A phenylalanine is the landmark of this site on a DUF6508 domain-containing protein from Bacillota. It lies among arginines and acidic residues, and the starting antibody Fv gathers several side chains around its ring.

Target sequence: MPYVNYGREAITFEKAVYKFVDEHPEYDMKNYGEILEKVGIEWGINSMESAIVDDLDARTVLALLIGAIRADRFCEGALLGFMKSGAIQRWLVRLKELDL

Starting design: VH: EVQLVESGAEVKKPGASVKVSCKASGYTFVEDVIHWVRQAPGQRLEWMGWINDDLRLTKYSQKFQDRVTITRDTSASTAYMELSSLRSEDTAIYYCARHDSWGYIGGRFRDVDFLEYWGQGTLVTVSS VL: QSALTQPASVSGSPGQSITISCTGTSSDIGGYDSVSWFQQHPGKAPKLMLYDVSNRASGVSSRFSGSKSGNTASLTISGLQAEDEADYYCSSRGRNAQYVFGGGTKLTVL

This is the structural model for those sequences.
Amino acid sequence: MPYVNYGREAITFEKAVYKFVDEHPEYDMKNYGEILEKVGIEWGINSMESAIVDDLDARTVLALLIGAIRADRFCEGALLGFMKSGAIQRWLVRLKELDL
Amino acid sequence: EVQLVESGAEVKKPGASVKVSCKASGYTFVEDVIHWVRQAPGQRLEWMGWINDDLRLTKYSQKFQDRVTITRDTSASTAYMELSSLRSEDTAIYYCARHDSWGYIGGRFRDVDFLEYWGQGTLVTVSS
Amino acid sequence: QSALTQPASVSGSPGQSITISCTGTSSDIGGYDSVSWFQQHPGKAPKLMLYDVSNRASGVSSRFSGSKSGNTASLTISGLQAEDEADYYCSSRGRNAQYVFGGGTKLTVL
Repeated sequence: MPYVNYGREAITFEKAVYKFVDEHPEYDMKNYGEILEKVGIEWGINSMESAIVDDLDARTVLALLIGAIRADRFCEGALLGFMKSGAIQRWLVRLKELDL
Repeated sequence: EVQLVESGAEVKKPGASVKVSCKASGYTFVEDVIHWVRQAPGQRLEWMGWINDDLRLTKYSQKFQDRVTITRDTSASTAYMELSSLRSEDTAIYYCARHDSWGYIGGRFRDVDFLEYWGQGTLVTVSS
Repeated sequence: QSALTQPASVSGSPGQSITISCTGTSSDIGGYDSVSWFQQHPGKAPKLMLYDVSNRASGVSSRFSGSKSGNTASLTISGLQAEDEADYYCSSRGRNAQYVFGGGTKLTVL
């Protein structure tokens, strides 16, 4: 009987995001926390899930992705929660709108 | 340079509490994770817990969760570990250790928890 | 809860290679790529040697290397030197962001 494991999907996604960011240092993702602070987004599950991305640039939306991945490190299941709530999908849609 | 300086050695009686401090310098204290690790004489390292102030989260080892409290005072650049209901087997060196909460290592993002910086250790002796 | 399993001691002669094993479960070493190795000389705090299974910490000699297969991680020290004589600990992330250390290995250089 097949068994759906969201943890494995989250790990695959996490690795893909890290790979992209490693290949594109121009986005300055080492400072992702500072980037989020400048637009008034706290690094926290509730704050990030409710973030309105319509006016955010690519660098800031990438910072949300990195922030979500890093939150999962300390609160296991946080990244999967961002996926299930639709936050990750909204952020990816915004990145596609910005031609990424 | 990053430094972690712990408070001095303590001698306690069984049933008392101890609070060890860990003062950080040489970096911005609000972007890190502080771990507490102890080592009884001649014994292995034991992880006690961590605090991540950015996420306002604390995690404790199951062994210690009923007796340990980890806190921080950002204005003083100091983390604290308090262990209550002390027993003779709590005699150990207590270390604080640090890594950044943002995971940026060697010019790259990594999914890592590396404890690069350690305090000098605080000896707590519990004797009857 | 349970410590990672390391051999109690390992020995080697100067110039040789030695390997220290660190065995856990699918809930720690097998499930995460967060294995670290620490060197501890008597009376000193632990020093990070390797992190993320195989990455050397800043300033650590290329004589130190790491790997993982299944639930077992390994630290290899090549070109053994007298100053390598120390206690070595592995650690890993576990479930629910818990952490666990190995029981430690005393390396003797003969």

That landmark is Phe74. Antibody residues are marked VH or VL and numbered sequentially along each chain; unmarked residues belong to the target. All structures and binding effects described here are computed, not measured. Each variant is compared with the parent sequence, the best design up to that point, and its swaps are kept only where stated.

## Variant 1: VL Y32R

VL Tyr32 hydrogen-bonds to Glu76. With arginine in its place, predicted binding is about the same. The new side chain finds no steady partner, which suggests that the hydrogen bond contributes little.

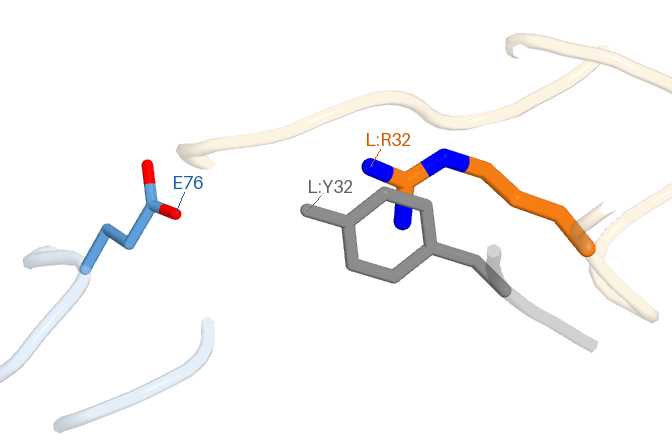
VL Y32R near Glu76, with the old side chain gray, the new one orange and the target blue. The close-ups each come from a single predicted structure, whose polar contacts are dashed; the text goes by what most predictions agree on, which may be fewer bonds.

## Variant 2: VH D111G

VH Asp111 forms salt bridges with Arg70 and Arg73 and rests against Tyr18, but lies close to the like-charged Glu14. Predicted binding is essentially unchanged by the swap. Glycine only grazes Arg73, and the pose shifts so that VH Ser101 and VH Trp102 reach Arg70. These contacts, with relief from Glu14, may offset the lost bridges.

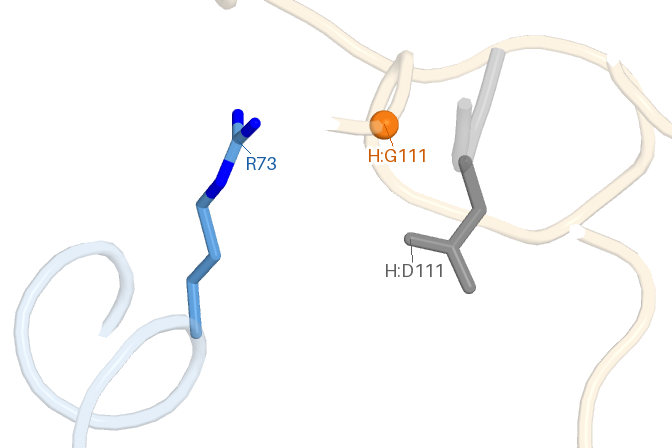
VH D111G beside Arg73, with the old binder laid onto the new pose.

## Variant 3: VH W102L

VH Trp102 lies along the stretch from Lys30 to Gly33. The leucine variant is predicted to bind better and becomes the parent sequence. Leucine packs against Tyr32 and Arg70, while VH Lys59 gains a hydrogen bond to the Phe74 backbone. A compact aliphatic group probably fits here more easily than the broad indole.

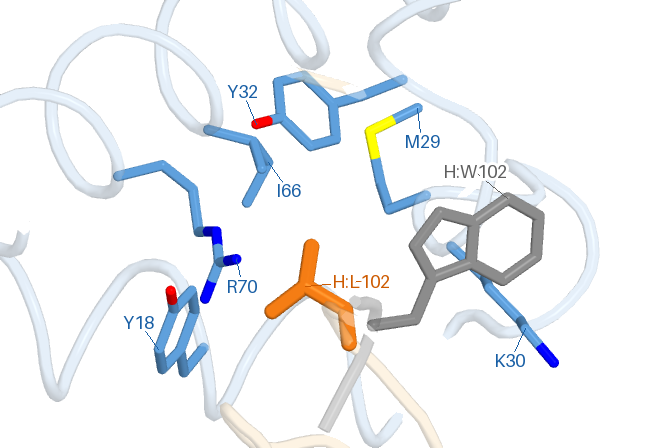
VH W102L among Tyr18, Lys30, Tyr32, Ile66 and Arg70.

## Variant 4: VH V30T, VH F109L, VL A97R

VH Val30 has no steady contact, VH Phe109 lies against Tyr18, Val21, Met29 and Lys30, and VL Ala97 touches Phe74. Together the swaps are predicted to bind worse. In a shifted pose, the threonine stays idle, the leucine gives up Lys30, and the arginine meets Arg73. Like-charge repulsion is plausible, but no swap is isolated.

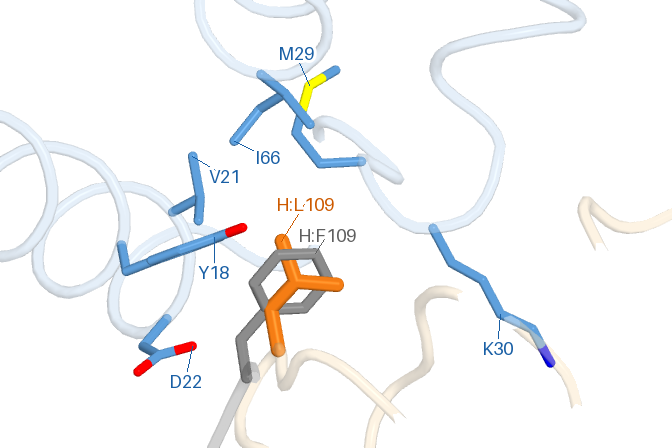
VH F109L near Tyr18, Val21, Met29 and Lys30.

## Variant 5: VH N52E

VH Asn52 just brushes Phe74. Glutamate is predicted to bind far worse, and no reliable pose emerges. A longer, charged side chain may be hard to accommodate beside the nonpolar ring.

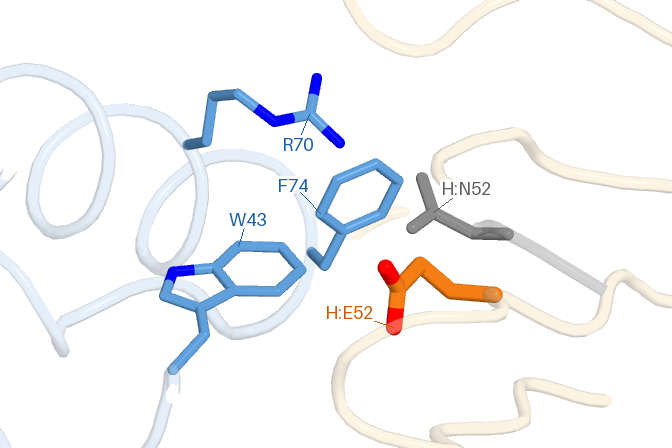
VH N52E near Trp43, Arg70 and Phe74.

## Variant 6: VH D113R

VH Asp113 forms a salt bridge with Arg73. With the charge reversed, the design is predicted to bind far worse and has no dependable pose. The likely cause is that an attraction becomes a repulsion.

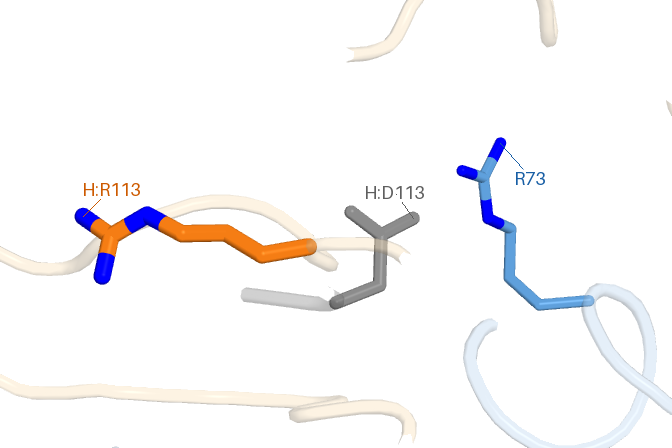
VH D113R beside Arg73.

## Variant 7: VH E31N, VH N52D, VH R108Y

VH Glu31 touches Asn31 and hydrogen-bonds to the Glu34 backbone; VH Asn52 and VH Arg108 skim Phe74 and Asp22, respectively. The combination is predicted to bind far worse, leaving the pose uncertain. An acid at VH 52 is again a suspect, though either companion swap could contribute.

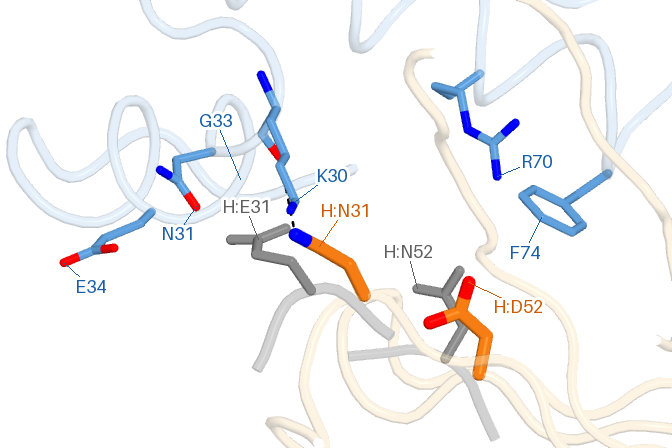
VH E31N and VH N52D near Asn31, Glu34, Arg70 and Phe74.

## Variant 8: VH V30T, VH L102F, VL A97R

VH Val30 is still unengaged, VH Leu102 packs against Tyr32 and Arg70, and VL Ala97 meets Phe74. This variant is predicted to bind worse. The phenylalanine additionally reaches Met29, Lys30 and Ile66, and the arginine hydrogen-bonds to the backbone of Asp72 and Arg73. However, VH Lys59 and VL Arg93 lose contacts, and the cost cannot be assigned to one swap.

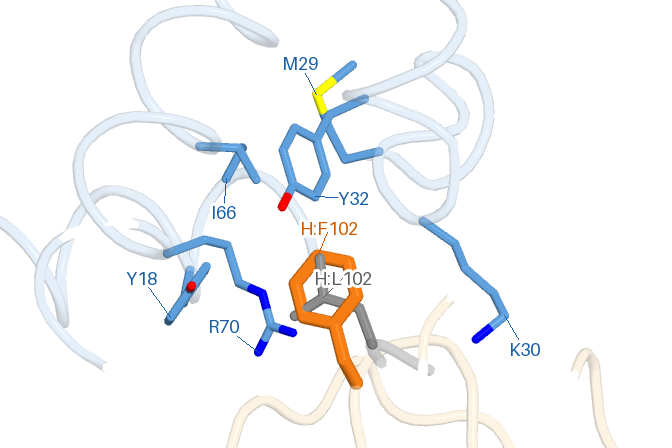
VH L102F among Met29, Lys30, Tyr32, Ile66 and Arg70.

## Variant 9: VL N96I

VL Asn96 touches Phe74 and hydrogen-bonds to the Glu76 backbone. Predicted binding is worse with isoleucine. It packs against both residues but cannot make that bond, and the bridge from VH Asp111 to Arg70 also disappears. A polar side chain seems better suited to the exposed backbone.

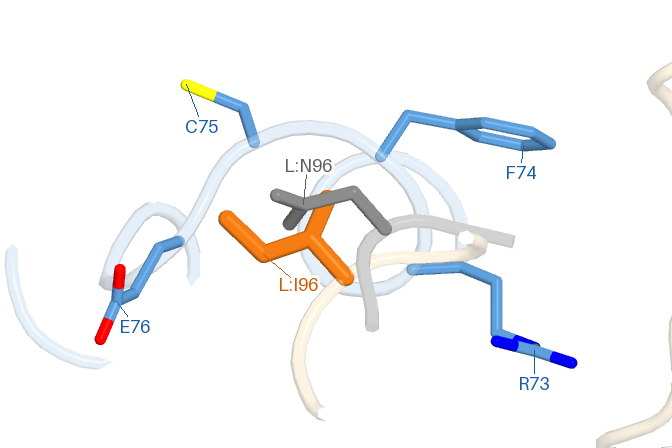
VL N96I beside Phe74, Cys75 and Glu76.

## Variant 10: VH R108I, VH F109L, VL R93F

VH Arg108 grazes Asp22, and VH Phe109 covers Tyr18, Val21, Met29 and Lys30. VL Arg93 hydrogen-bonds to the Arg73 backbone, bringing like charges together. The variant is predicted to bind better, and all three swaps enter the parent sequence.

The pose shifts: the isoleucine packs against Asp22, the leucine against Met29 and Lys30, and the phenylalanine against Arg73 and Phe74. VH Val30 now reaches Tyr32, Gly33 and Trp43. Removing repulsion near Arg73 may help, but the gain belongs to the set.

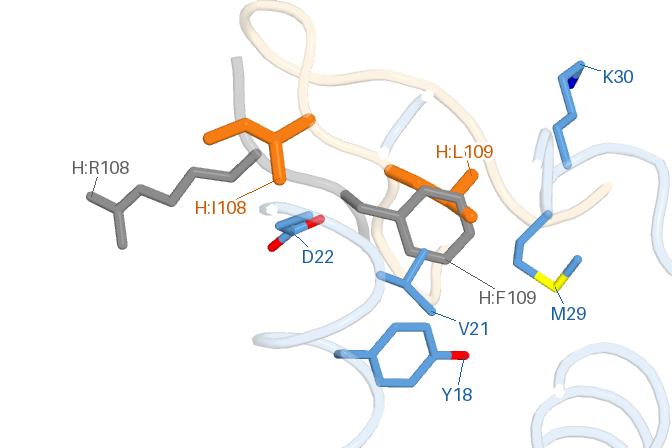
VH F109L and VH R108I near Tyr18, Asp22, Met29 and Lys30.

## Variant 11: VH L102F

VH Leu102 now sits against Tyr18, Tyr32 and Arg70. Phenylalanine, this time alone, is predicted to bind worse. It adds packing against Lys30 and Ile66, but VH Val30 loses Tyr32 and Gly33. As with tryptophan, an aromatic ring may be too bulky for the neighbouring loops to settle well.

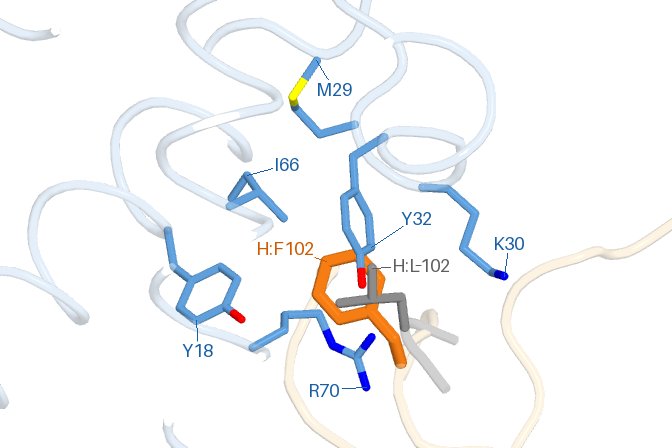
VH L102F amid Tyr18, Lys30, Tyr32, Ile66 and Arg70.

## Variant 12: VH Y104K, VH L109Y, VL F93Y

VH Tyr104 leans on Lys30, VH Leu109 on Met29 and Lys30, and VL Phe93 on Arg73 and Phe74. These swaps are predicted to bind far worse, with no trustworthy pose. A lysine facing Lys30 or poorly placed hydroxyls could be responsible, but their effects cannot be separated.

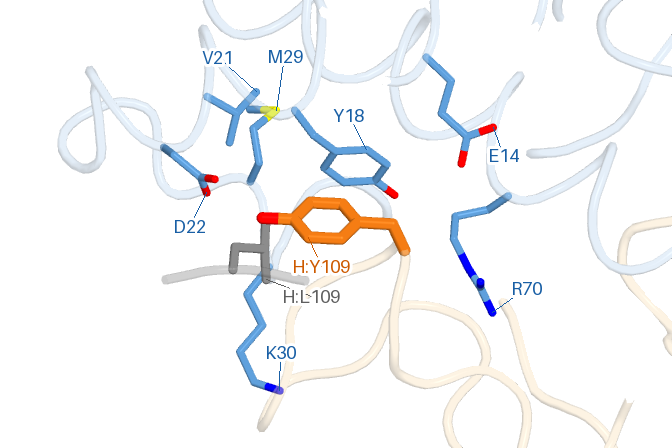
VH L109Y near Tyr18, Met29 and Lys30, with the variant laid onto the earlier pose.

## Variant 13: VH V30H, VL S34D, VL F93Q

VH Val30 packs against Tyr32, Gly33 and Trp43, VL Ser34 skims Arg73, and VL Phe93 contacts Arg73 and Phe74. The design is predicted to bind far worse. The aspartate gains a salt bridge with Arg73, but the histidine is disengaged and the glutamine scarcely reaches the target. Lost packing probably outweighs the added charge pairing.

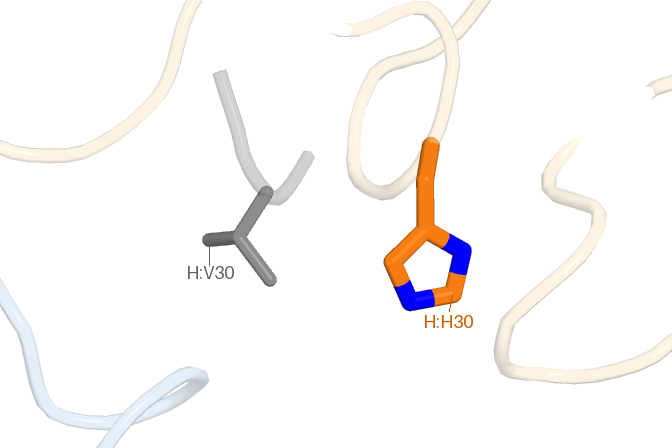
VH V30H, with the old binder laid onto the new pose and no target residue close enough to draw.

## Variant 14: VL Y32E

VL Tyr32 now rests against Arg73. The glutamate variant is predicted to bind better and takes over as the parent sequence. Glutamate only brushes Lys15, and VL Phe93 lets go of Arg73, while VH Phe29 gains Gly33, Glu34 and Glu37. An acid may suit the basic surroundings, but its direct contacts do not explain the gain.

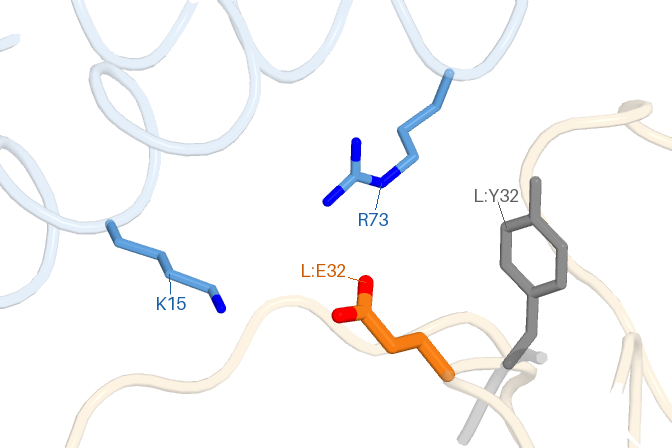
VL Y32E near Lys15 and Arg73.

## Variant 15: VL E32W

VL Glu32 makes only that glancing contact with Lys15. Tryptophan is predicted to bind far worse. It hardly meets Arg73, and VH Phe29 loses its new packing, suggesting that this position influences how the whole Fv sits.

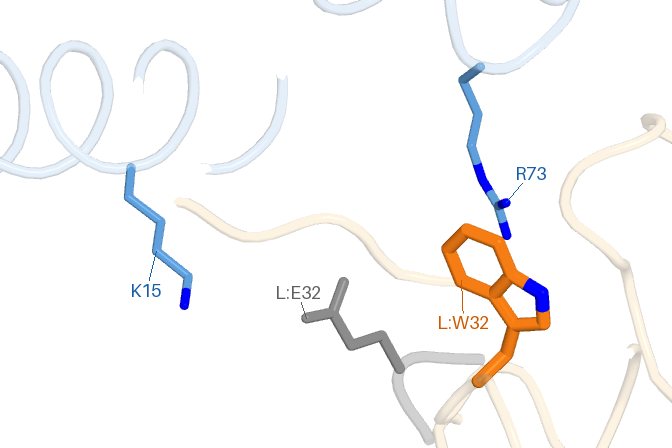
VL E32W near Lys15 and Arg73.

## Variant 16: VH F29P, VH I108E, VH L109P

VH Phe29 covers Gly33, Glu34 and Glu37, VH Ile108 touches Asp22, and VH Leu109 spans Tyr18, Val21, Met29 and Lys30. In combination, the swaps are predicted to bind worse. None of the replacements holds a steady contact. The prolines may distort their loops, and Asp22 may repel the glutamate.

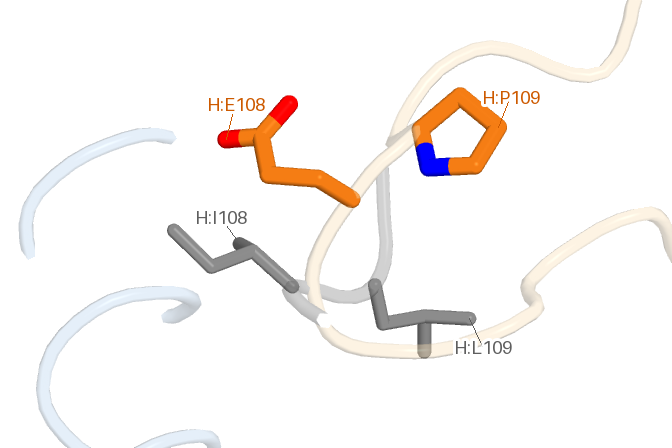
VH L109P and VH I108E, with the old binder laid onto the new pose and no target residue within drawing range.

## Variant 17: VH H99Q

VH His99 packs against Phe74. With glutamine, the Fv is predicted to bind far worse. The contact persists, but VH Glu31 loses Phe74 and VH Phe29 loses Gly33 and Glu37. The rigid imidazole may organize this region better than a flexible amide can.

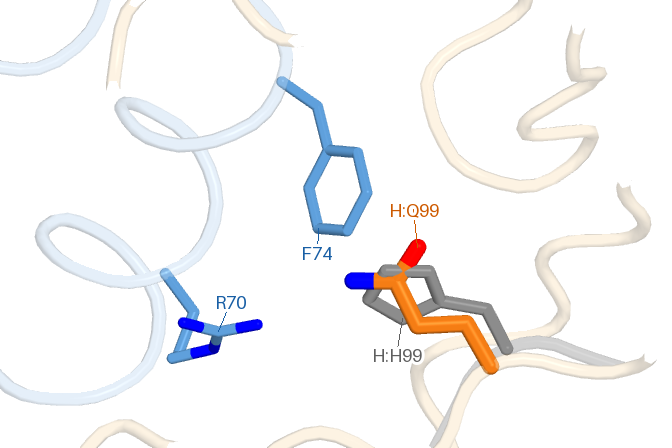
VH H99Q beside Arg70 and Phe74.

## Variant 18: VL R95L

VL Arg95 forms salt bridges with Glu14 and Asp72, despite lying near Arg73. Leucine is predicted to bind far worse. It merely grazes Arg73, so the lost bridges apparently matter more than the repulsion removed.

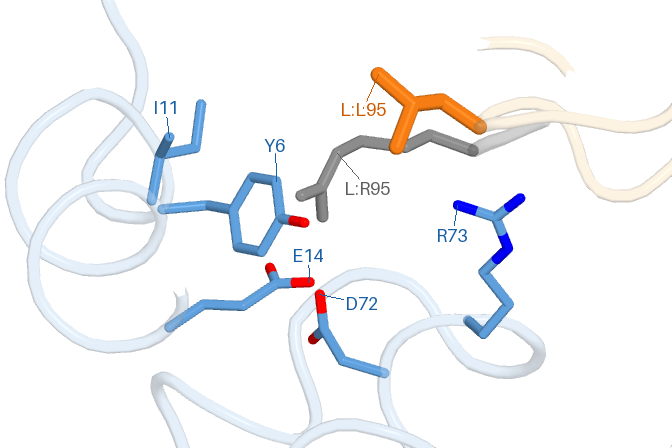
VL R95L near Glu14, Asp72 and Arg73.

## What the target asks of a binder

The best design is variant 14, carrying VH W102L, VH R108I, VH F109L, VL R93F and VL Y32E. It is predicted to bind far better than the starting design, with a confidently modelled interface.

Final design: VH: EVQLVESGAEVKKPGASVKVSCKASGYTFVEDVIHWVRQAPGQRLEWMGWINDDLRLTKYSQKFQDRVTITRDTSASTAYMELSSLRSEDTAIYYCARHDSLGYIGGILRDVDFLEYWGQGTLVTVSS VL: QSALTQPASVSGSPGQSITISCTGTSSDIGGEDSVSWFQQHPGKAPKLMLYDVSNRASGVSSRFSGSKSGNTASLTISGLQAEDEADYYCSSFGRNAQYVFGGGTKLTVL

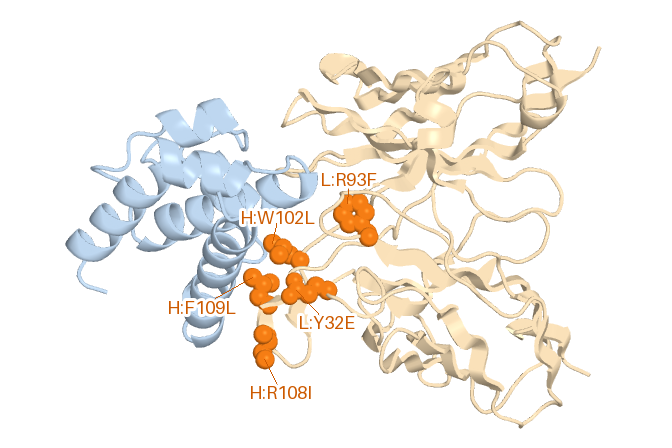
The final complex, with the target pale blue, the binder pale orange and side chains that differ from the start as orange spheres.

The predictions favor enclosing Phe74 with VH Val33, VH Trp50 and VH His99, and prefer histidine to glutamine at VH 99. They favor leucine over an aromatic ring at VH 102, facing Tyr18, Tyr32 and Arg70. Nonpolar side chains at VH 29, 30, 108 and 109 supply further packing, although these positions were only changed in groups.

Among polar residues, the predictions favor arginine at VL 95 for Glu14 and Asp72, aspartate at VH 113 for the Arg70 and Arg73 patch, asparagine at VL 96 and glutamate at VL 32. VH Asp111 also bridges to those arginines, but appeared dispensable in the starting design.

They argue against an acid at VH 52, a positive charge at VH 113 and tryptophan at VL 32. They also caution against enlarging a side chain simply to add contacts, since its neighbours may lose their own.